# Designing a minibinder for small nuclear ribonucleoprotein Sm D2

Target, Sm D2 from saccharomyceta: MDAPDYEFSQGPLRLLATAVQQDKKVLVSLRNTHKLVASVKAFDKHCNMVLENVKEFWYDGEDGNKALRERYTAKMFLRGDSVVLVLHHE

Starting binder: PSKETLELEREIEKILEEGKRRLAKYGYSVEVAILPIPKTGRELYPLVGQKGDYQALLHKSYDPKEIIKKLKRFIEWAERKAKEEAQ

A model of the two together, with the target as the first chain:
């Protein structure tokens, strides 16, 4: 036993279900490299999501001139095929 | 982010690509998210391991060097674990 025990206890759908039930925000990493921090209003088995109070972050620019951009969207429909990763955000 | 930080992030992406390729046949995978924190001007790096339909938050840090270390450790662990389970 020369490695730590990792707990593989949740999938993305259970994480989304918990977020809706407990009114927790999620971090969503998108294929276009953008990140969303938002509340989850609804979701389905394909990880399509209705998000609320969405804070979107991305970097714009190149070669050491990258600027952090932010956008707020009150309500958003997100296609599940754009999702790379979902985590609870505390 | 600094030039050093960008280089470390590129190294993370390279390690992820290789690790995902090595682990795929065992049903394992791994991801690192790069989350900007506007108020601090820093980036948070969650490191997430995946096994089938399940995931585990392995570590999160503001230090990409620490993430590289933990990422390599997980890939080695997952490969070893998968081979043991196959026996």

The structures and outcomes described here are predictions from a computer model, and none has been verified by measurement.

## The binder's sheet and first helix

Q: The starting binder is the first reference, meaning the best design so far. Its Pro36, in strand 2, rests against target Phe57, Tyr59 and Leu68. What does p.Pro36Val do?

A: It brings a large predicted loss, and the model cannot place the binder reliably. Proline's compact ring and fixed backbone may suit this largely aromatic patch.

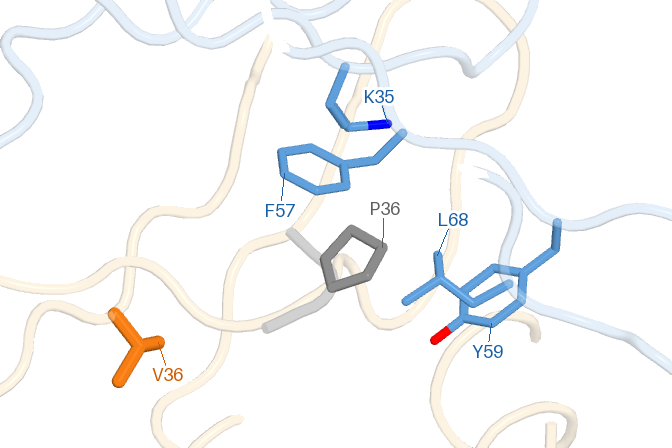
The p.Pro36Val swap overlaid on the reference pose near target Phe57, Tyr59 and Leu68, with the old side chain gray, the new one orange and target residues blue. Each close-up shows one of several predicted models, with close polar atoms joined by dashes; the description keeps to bonds found in a majority of the models.

Q: Binder Glu31 touches target Val84, Asp53 grazes target Gln10 to Pro12, and Gln55 hydrogen-bonds to the backbones of target Gln10 and Val86. How do p.Glu31Ala, p.Asp53Arg and p.Gln55Arg fare together?

A: They come out far behind in the prediction, with no dependable pose. Arginine may disrupt the bonding at position 55, but any of the swaps could be responsible.

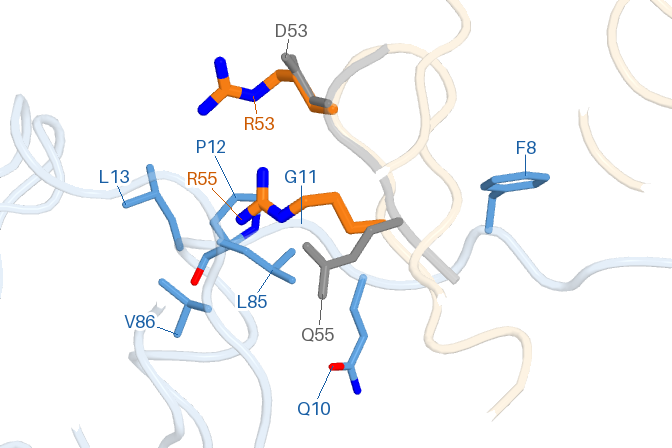
The p.Gln55Arg and p.Asp53Arg swaps overlaid on the reference pose near target Gln10, Pro12 and Val86.

Q: Binder Leu6, in helix 1, only brushes target Gly64. What follows from p.Leu6Tyr?

A: The swap is predicted to be neutral and is not kept. Tyrosine lies against target Gly64 and Lys66, but these peripheral contacts apparently add little.

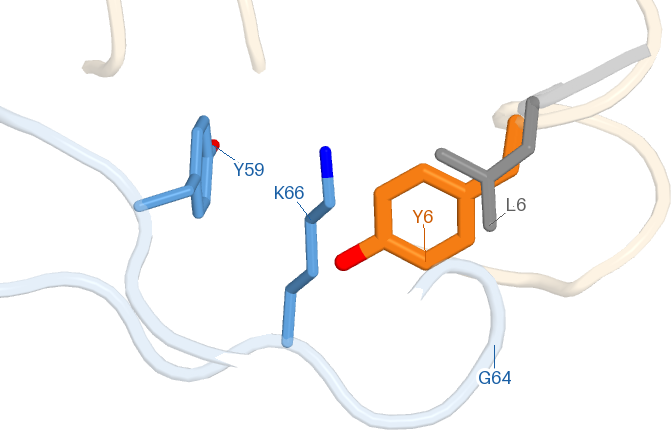
The p.Leu6Tyr swap near target Gly64 and Lys66.

## Strand 3 and its neighbours

Q: Binder Pro46, in strand 3, touches target Leu87. What is the effect of p.Pro46Tyr?

A: A large predicted gain makes this design the reference. Tyr46 retains target Leu87, reaches Leu27 and hydrogen-bonds to His89. Binder Leu35 adds target Val37 and Phe57, while binder Glu31 leaves Val84. The larger ring probably covers hydrophobic surface that proline cannot reach.

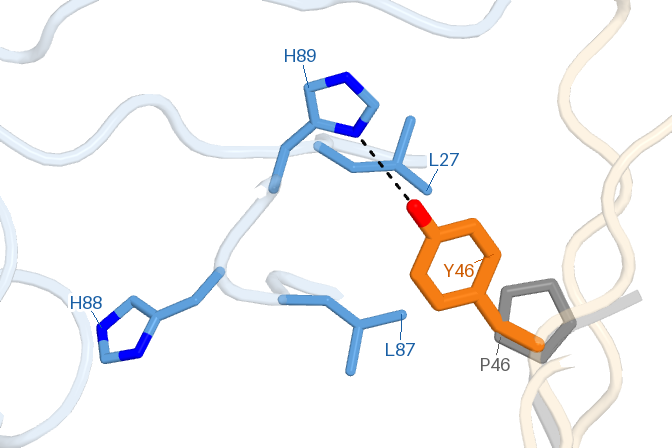
The p.Pro46Tyr swap with target Leu27, Leu87 and His89.

Q: Binder Ile34 skims target Lys35, Glu43 hydrogen-bonds to target Tyr59, and Lys51 lies against target Phe8. How does the combination of p.Ile34Asp, p.Glu43Leu and p.Lys51Leu compare?

A: It is predicted to be deleterious. Asp34 forms a salt bridge with target Lys35, and Leu51 still meets Phe8. However, Leu43 touches Tyr59 without a hydrogen bond, and binder Pro38 loses target Leu68. The new charge pair may not repay these losses.

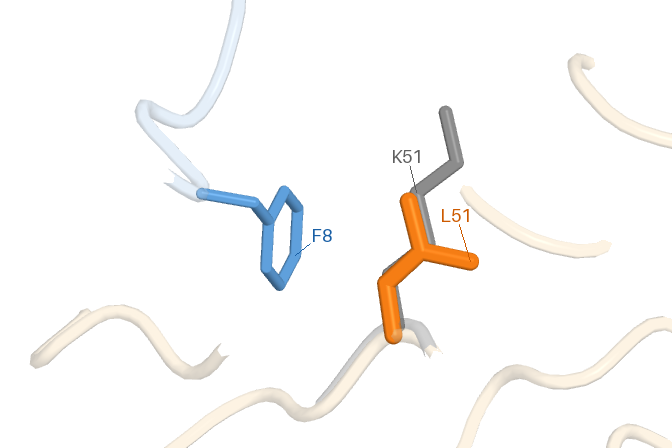
The p.Lys51Leu swap beside target Phe8.

Q: Binder Gln50 has only glancing contact with target Phe8 and Leu85. What happens with p.Gln50Phe?

A: The prediction is about level, so the reference stands. Binder Glu31 picks up target Val84 and Leu85, and Ala33 also meets Leu85. The new ring itself stays marginal, which may explain the indifference.

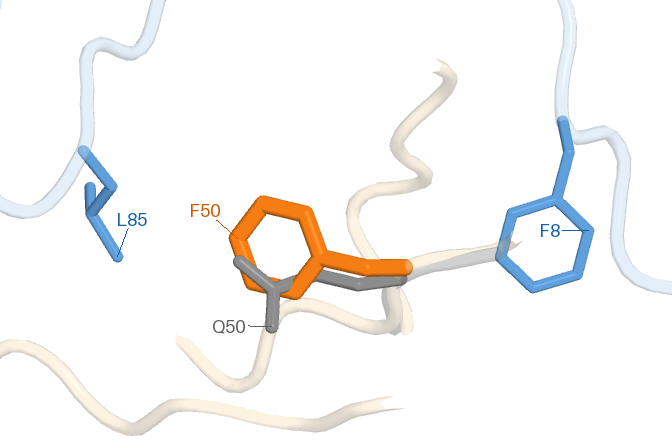
The p.Gln50Phe swap near target Phe8 and Leu85.

## Across strands 1 to 4

Q: Binder Tyr46 covers target Leu27 and Leu87 and bonds to His89. In strand 4, binder Gln55 bonds to target Gln10 and Val86, and Ala56 touches Phe8. What comes of p.Tyr46Phe, p.Gln55Glu and p.Ala56Gly?

A: The predicted loss is large. Phe46 keeps both leucines but has no hydroxyl for target His89, Glu55 keeps only the Gln10 bond, and Gly56 hardly reaches Phe8. Binder Tyr54 loses target Ser9, though Glu31 gains Leu85. Each swap removes an interaction, so the cost may be shared.

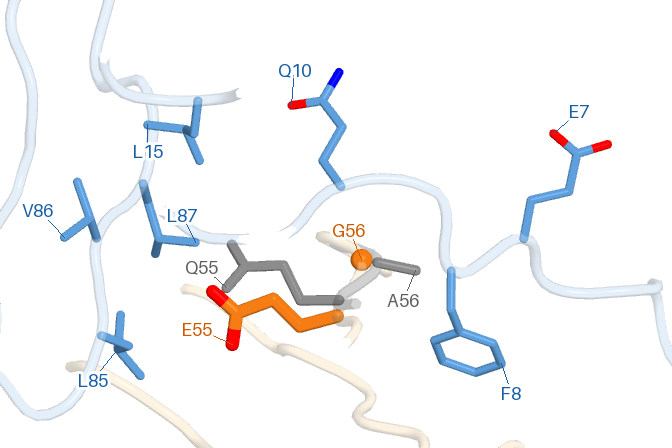
The p.Gln55Glu and p.Ala56Gly swaps near target Phe8, Gln10 and Val86.

Q: Binder Tyr28 meets target Phe8, Pro36 sits against target Phe57, Tyr59 and Leu68, and Arg80 has no stable partner on the target. Where do p.Tyr28Val, p.Pro36Gly and p.Arg80Phe leave the design?

A: They leave it far behind in the prediction. Val28 and Phe80 make no lasting target contact, and Gly36 only skims its patch. Binder Glu43 settles against target Tyr59, but Tyr46 loses its His89 bond. Reduced packing at positions 28 and 36 is a plausible cause.

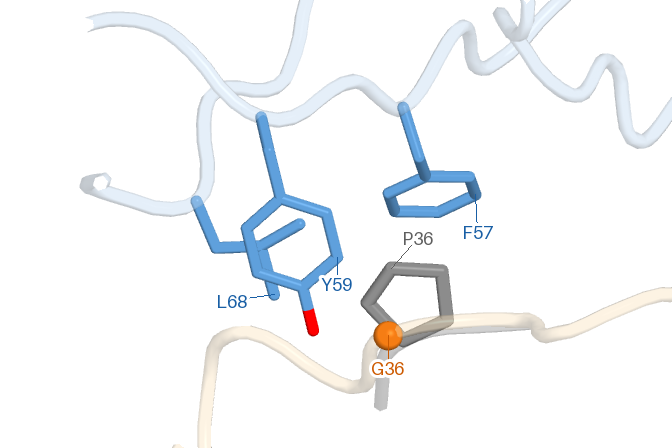
The p.Pro36Gly swap facing target Phe57, Tyr59 and Leu68.

Q: Binder Gln55 bonds to target Gln10 and Val86, Leu58 touches target Tyr6, and Phe74 contacts target Tyr6 and Phe8. What do p.Gln55Thr, p.Leu58Tyr and p.Phe74Tyr do?

A: Together they are predicted to be strongly deleterious. Tyr58 adds target Phe8 and binder Glu31 adds Leu85, but Tyr74 loses Tyr6. Thr55 keeps the backbone bond to target Gln10 and drops the Val86 bond. Like the glutamate result, this suggests a role for glutamine's amide without isolating it.

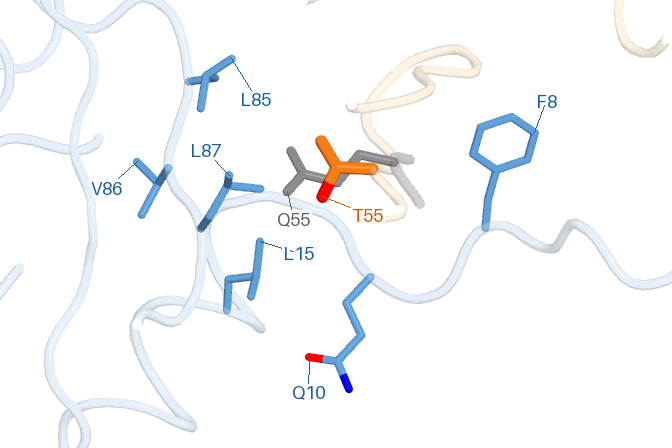
The p.Gln55Thr swap near target Gln10 and Val86.

Q: Binder Leu35, in strand 2, nestles among target Leu27, Val37 and Phe57. How does p.Leu35Ile fare?

A: This swap alone causes a large predicted loss. Ile35 keeps target Leu27 and meets Lys35, but loses Val37 and Phe57. The isomers are similarly hydrophobic, so shape probably matters: isoleucine branches closer to the backbone.

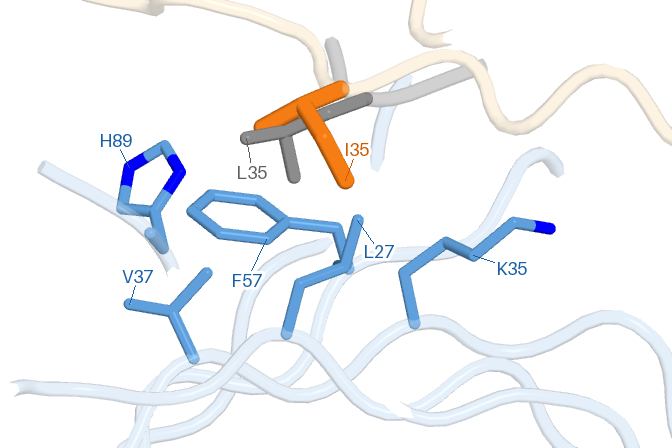
The p.Leu35Ile swap among target Leu27, Lys35, Val37 and Phe57.

## Around the target's N-terminal segment

Q: Binder Ile34 grazes target Lys35, Tyr54 lies along target Phe8, Ser9 and Gln10, and Phe74 contacts target Tyr6 and Phe8. What results from p.Ile34Asn, p.Tyr54Phe and p.Phe74Glu?

A: The design falls far behind in the prediction, and its placement is uncertain. A charge at position 74, beside the target's aromatic rings, is a likely liability, though the other swaps may contribute.

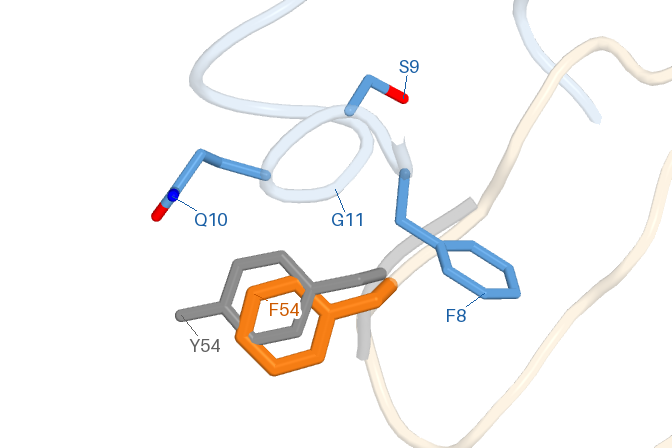
The p.Tyr54Phe swap alongside target Phe8, Ser9 and Gln10.

Q: Target Phe8 is brushed by binder Gly49 and contacted by binder Lys51 and Phe74, the latter also touching target Tyr6. What about p.Gly49Leu, p.Lys51Pro and p.Phe74Tyr?

A: A large loss is predicted. Leu49 and Pro51 have no sustained target contact, and Tyr74 shifts to target Pro4. Binder Tyr28 and Tyr54 also release Phe8, although Gln55 gains target Leu85. Dismantling the cluster around Phe8 probably explains the result.

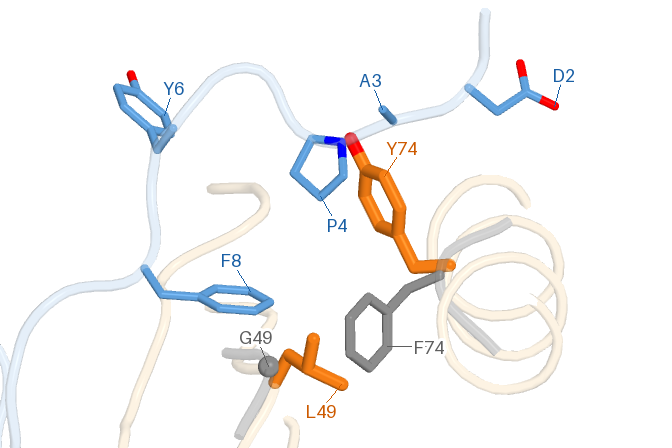
The p.Phe74Tyr and p.Gly49Leu swaps near target Pro4, Tyr6 and Phe8.

Q: Binder Trp77, in helix 2, spans target Ala3, Tyr6 and Phe8. What does p.Trp77Met change?

A: The design comes out behind in the prediction. Met77 retains only target Tyr6, while binder Lys81 gains a salt bridge to target Asp5. A slim, flexible chain seems a poor substitute for the broad indole ring.

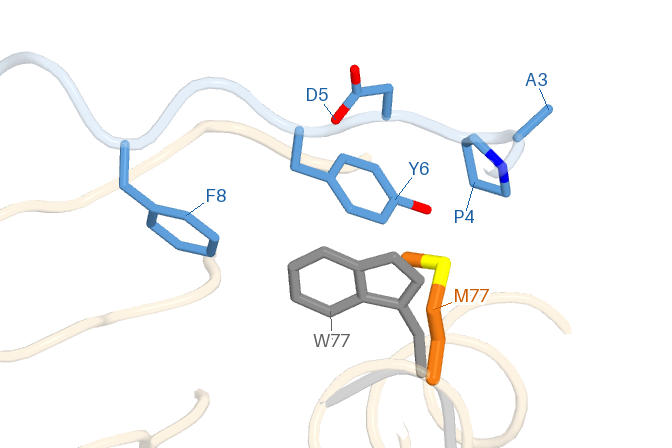
The p.Trp77Met swap with target Ala3, Asp5, Tyr6 and Phe8.

## The binder's loops and nearby strands

Q: In the binder's loops, Ala33 skims target Lys35 and Leu85, and Gly41 makes no steady contact. Binder Gln50 grazes target Phe8 and Leu85. How do p.Ala33Pro, p.Gly41Asp and p.Gln50Leu perform?

A: They are predicted to be beneficial, and all are carried into the new reference. Pro33 presses against target Leu85, Asp41 stays unengaged and Leu50 remains marginal. Binder Gln55 gains target Leu15, while Pro38 loses Leu68. Proline may both add packing and stiffen the loop, but its share is not isolated.

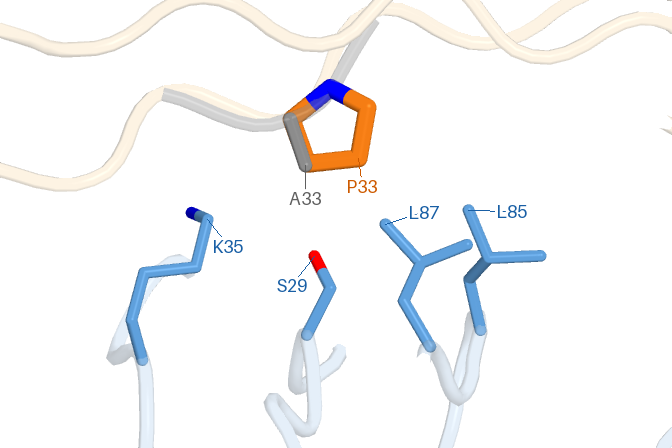
The p.Ala33Pro swap near target Lys35 and Leu85.

Q: Binder Pro38 touches target Phe57 and Glu70, Ala56 meets target Phe8, and Phe74 contacts target Tyr6 and Phe8. What follows from p.Pro38Val, p.Ala56Val and p.Phe74Tyr?

A: The predicted loss is large, and no trustworthy pose emerges. A looser loop or crowding around target Phe8 could be responsible. Every design with Tyr74 falls far behind, but each carries other swaps too.

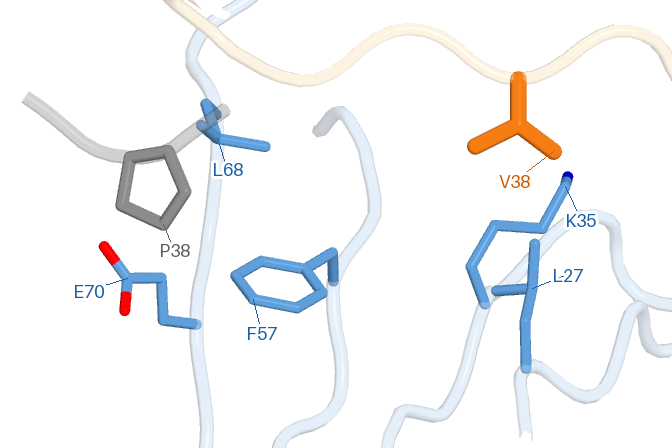
The p.Pro38Val swap overlaid on the reference pose near target Phe57, Leu68 and Glu70.

Q: Binder Leu50 lightly touches target Phe8 and Leu85. What is the effect of p.Leu50Tyr?

A: It comes out behind in the prediction. Tyr50 is just as marginal, and binder Val48 loses target Leu85. The ring may disturb its neighbour, although phenylalanine was neutral against glutamine here, so bulk alone is an incomplete explanation.

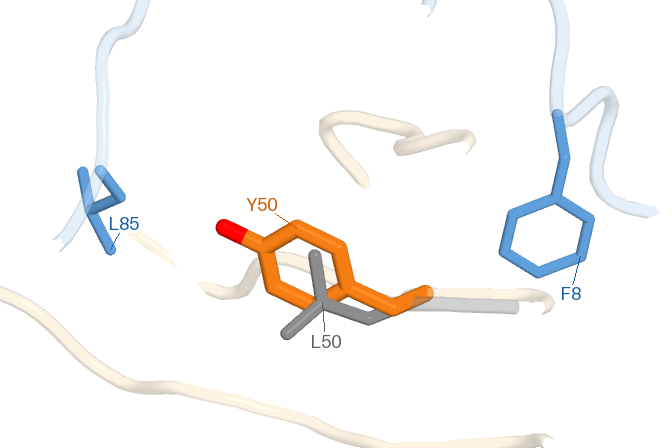
The p.Leu50Tyr swap near target Phe8 and Leu85.

Q: Binder Pro33 meets target Leu85, Tyr46 covers target Leu27 and Leu87, and Leu50 grazes target Phe8 and Leu85. How do p.Pro33Ala, p.Tyr46Pro and p.Leu50Arg compare?

A: They are predicted to be strongly deleterious. Ala33 only skims the target, and Pro46 keeps just Leu87. Binder Leu35 trades target Val37 and Phe57 for Leu27, and Gln55 loses Leu15. Arg50 bonds to the backbone of target Val84, which binder Glu31 also touches. Undoing the earlier gain at position 46 probably accounts for much of the loss.

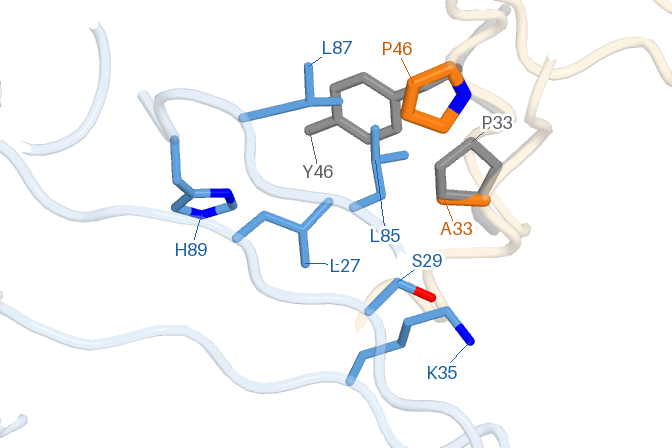
The p.Tyr46Pro and p.Pro33Ala swaps near target Leu27, Leu85 and Leu87.

## What Sm D2 wants from a binder

The best design carries p.Ala33Pro, p.Gly41Asp, p.Pro46Tyr and p.Gln50Leu. It comes out far ahead of the start in the prediction, with a confidently modelled interface.

Final binder: PSKETLELEREIEKILEEGKRRLAKYGYSVEVPILPIPKTDRELYYLVGLKGDYQALLHKSYDPKEIIKKLKRFIEWAERKAKEEAQ

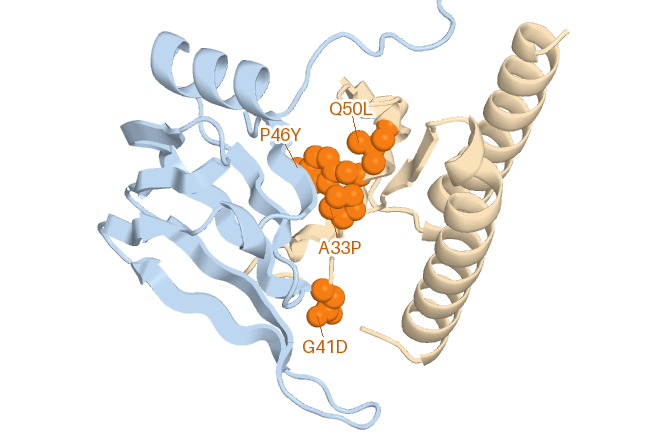
The final complex, with the target pale blue, the binder pale orange and side chains that differ from the start as orange spheres.

On the target's strands, the predictions favor closely fitted hydrophobic side chains. Binder Tyr46 covers target Leu27 and Leu87, and is the clearest gain. Its His89 bond is absent from the final model, so the ring may matter more. Binder Leu35 and Pro36 fit around target Phe57, and even isoleucine and valine, respectively, are costly replacements. Binder Pro33 and Val48 meet target Leu85.

At target Tyr6 and Phe8, the predictions favor an aromatic surround of binder Tyr28, Tyr54, Phe74 and Trp77, with a small Ala56. Only Trp77 is tested alone. Combined swaps also tentatively support keeping binder Gln55, bonded to target Gln10 and Val86, and Glu43, bonded to target Tyr59.

The predictions argue against thinning these clusters or giving up their contacts for a new salt bridge, and they show no reward for aromatic rings at the marginal binder positions 6 and 50.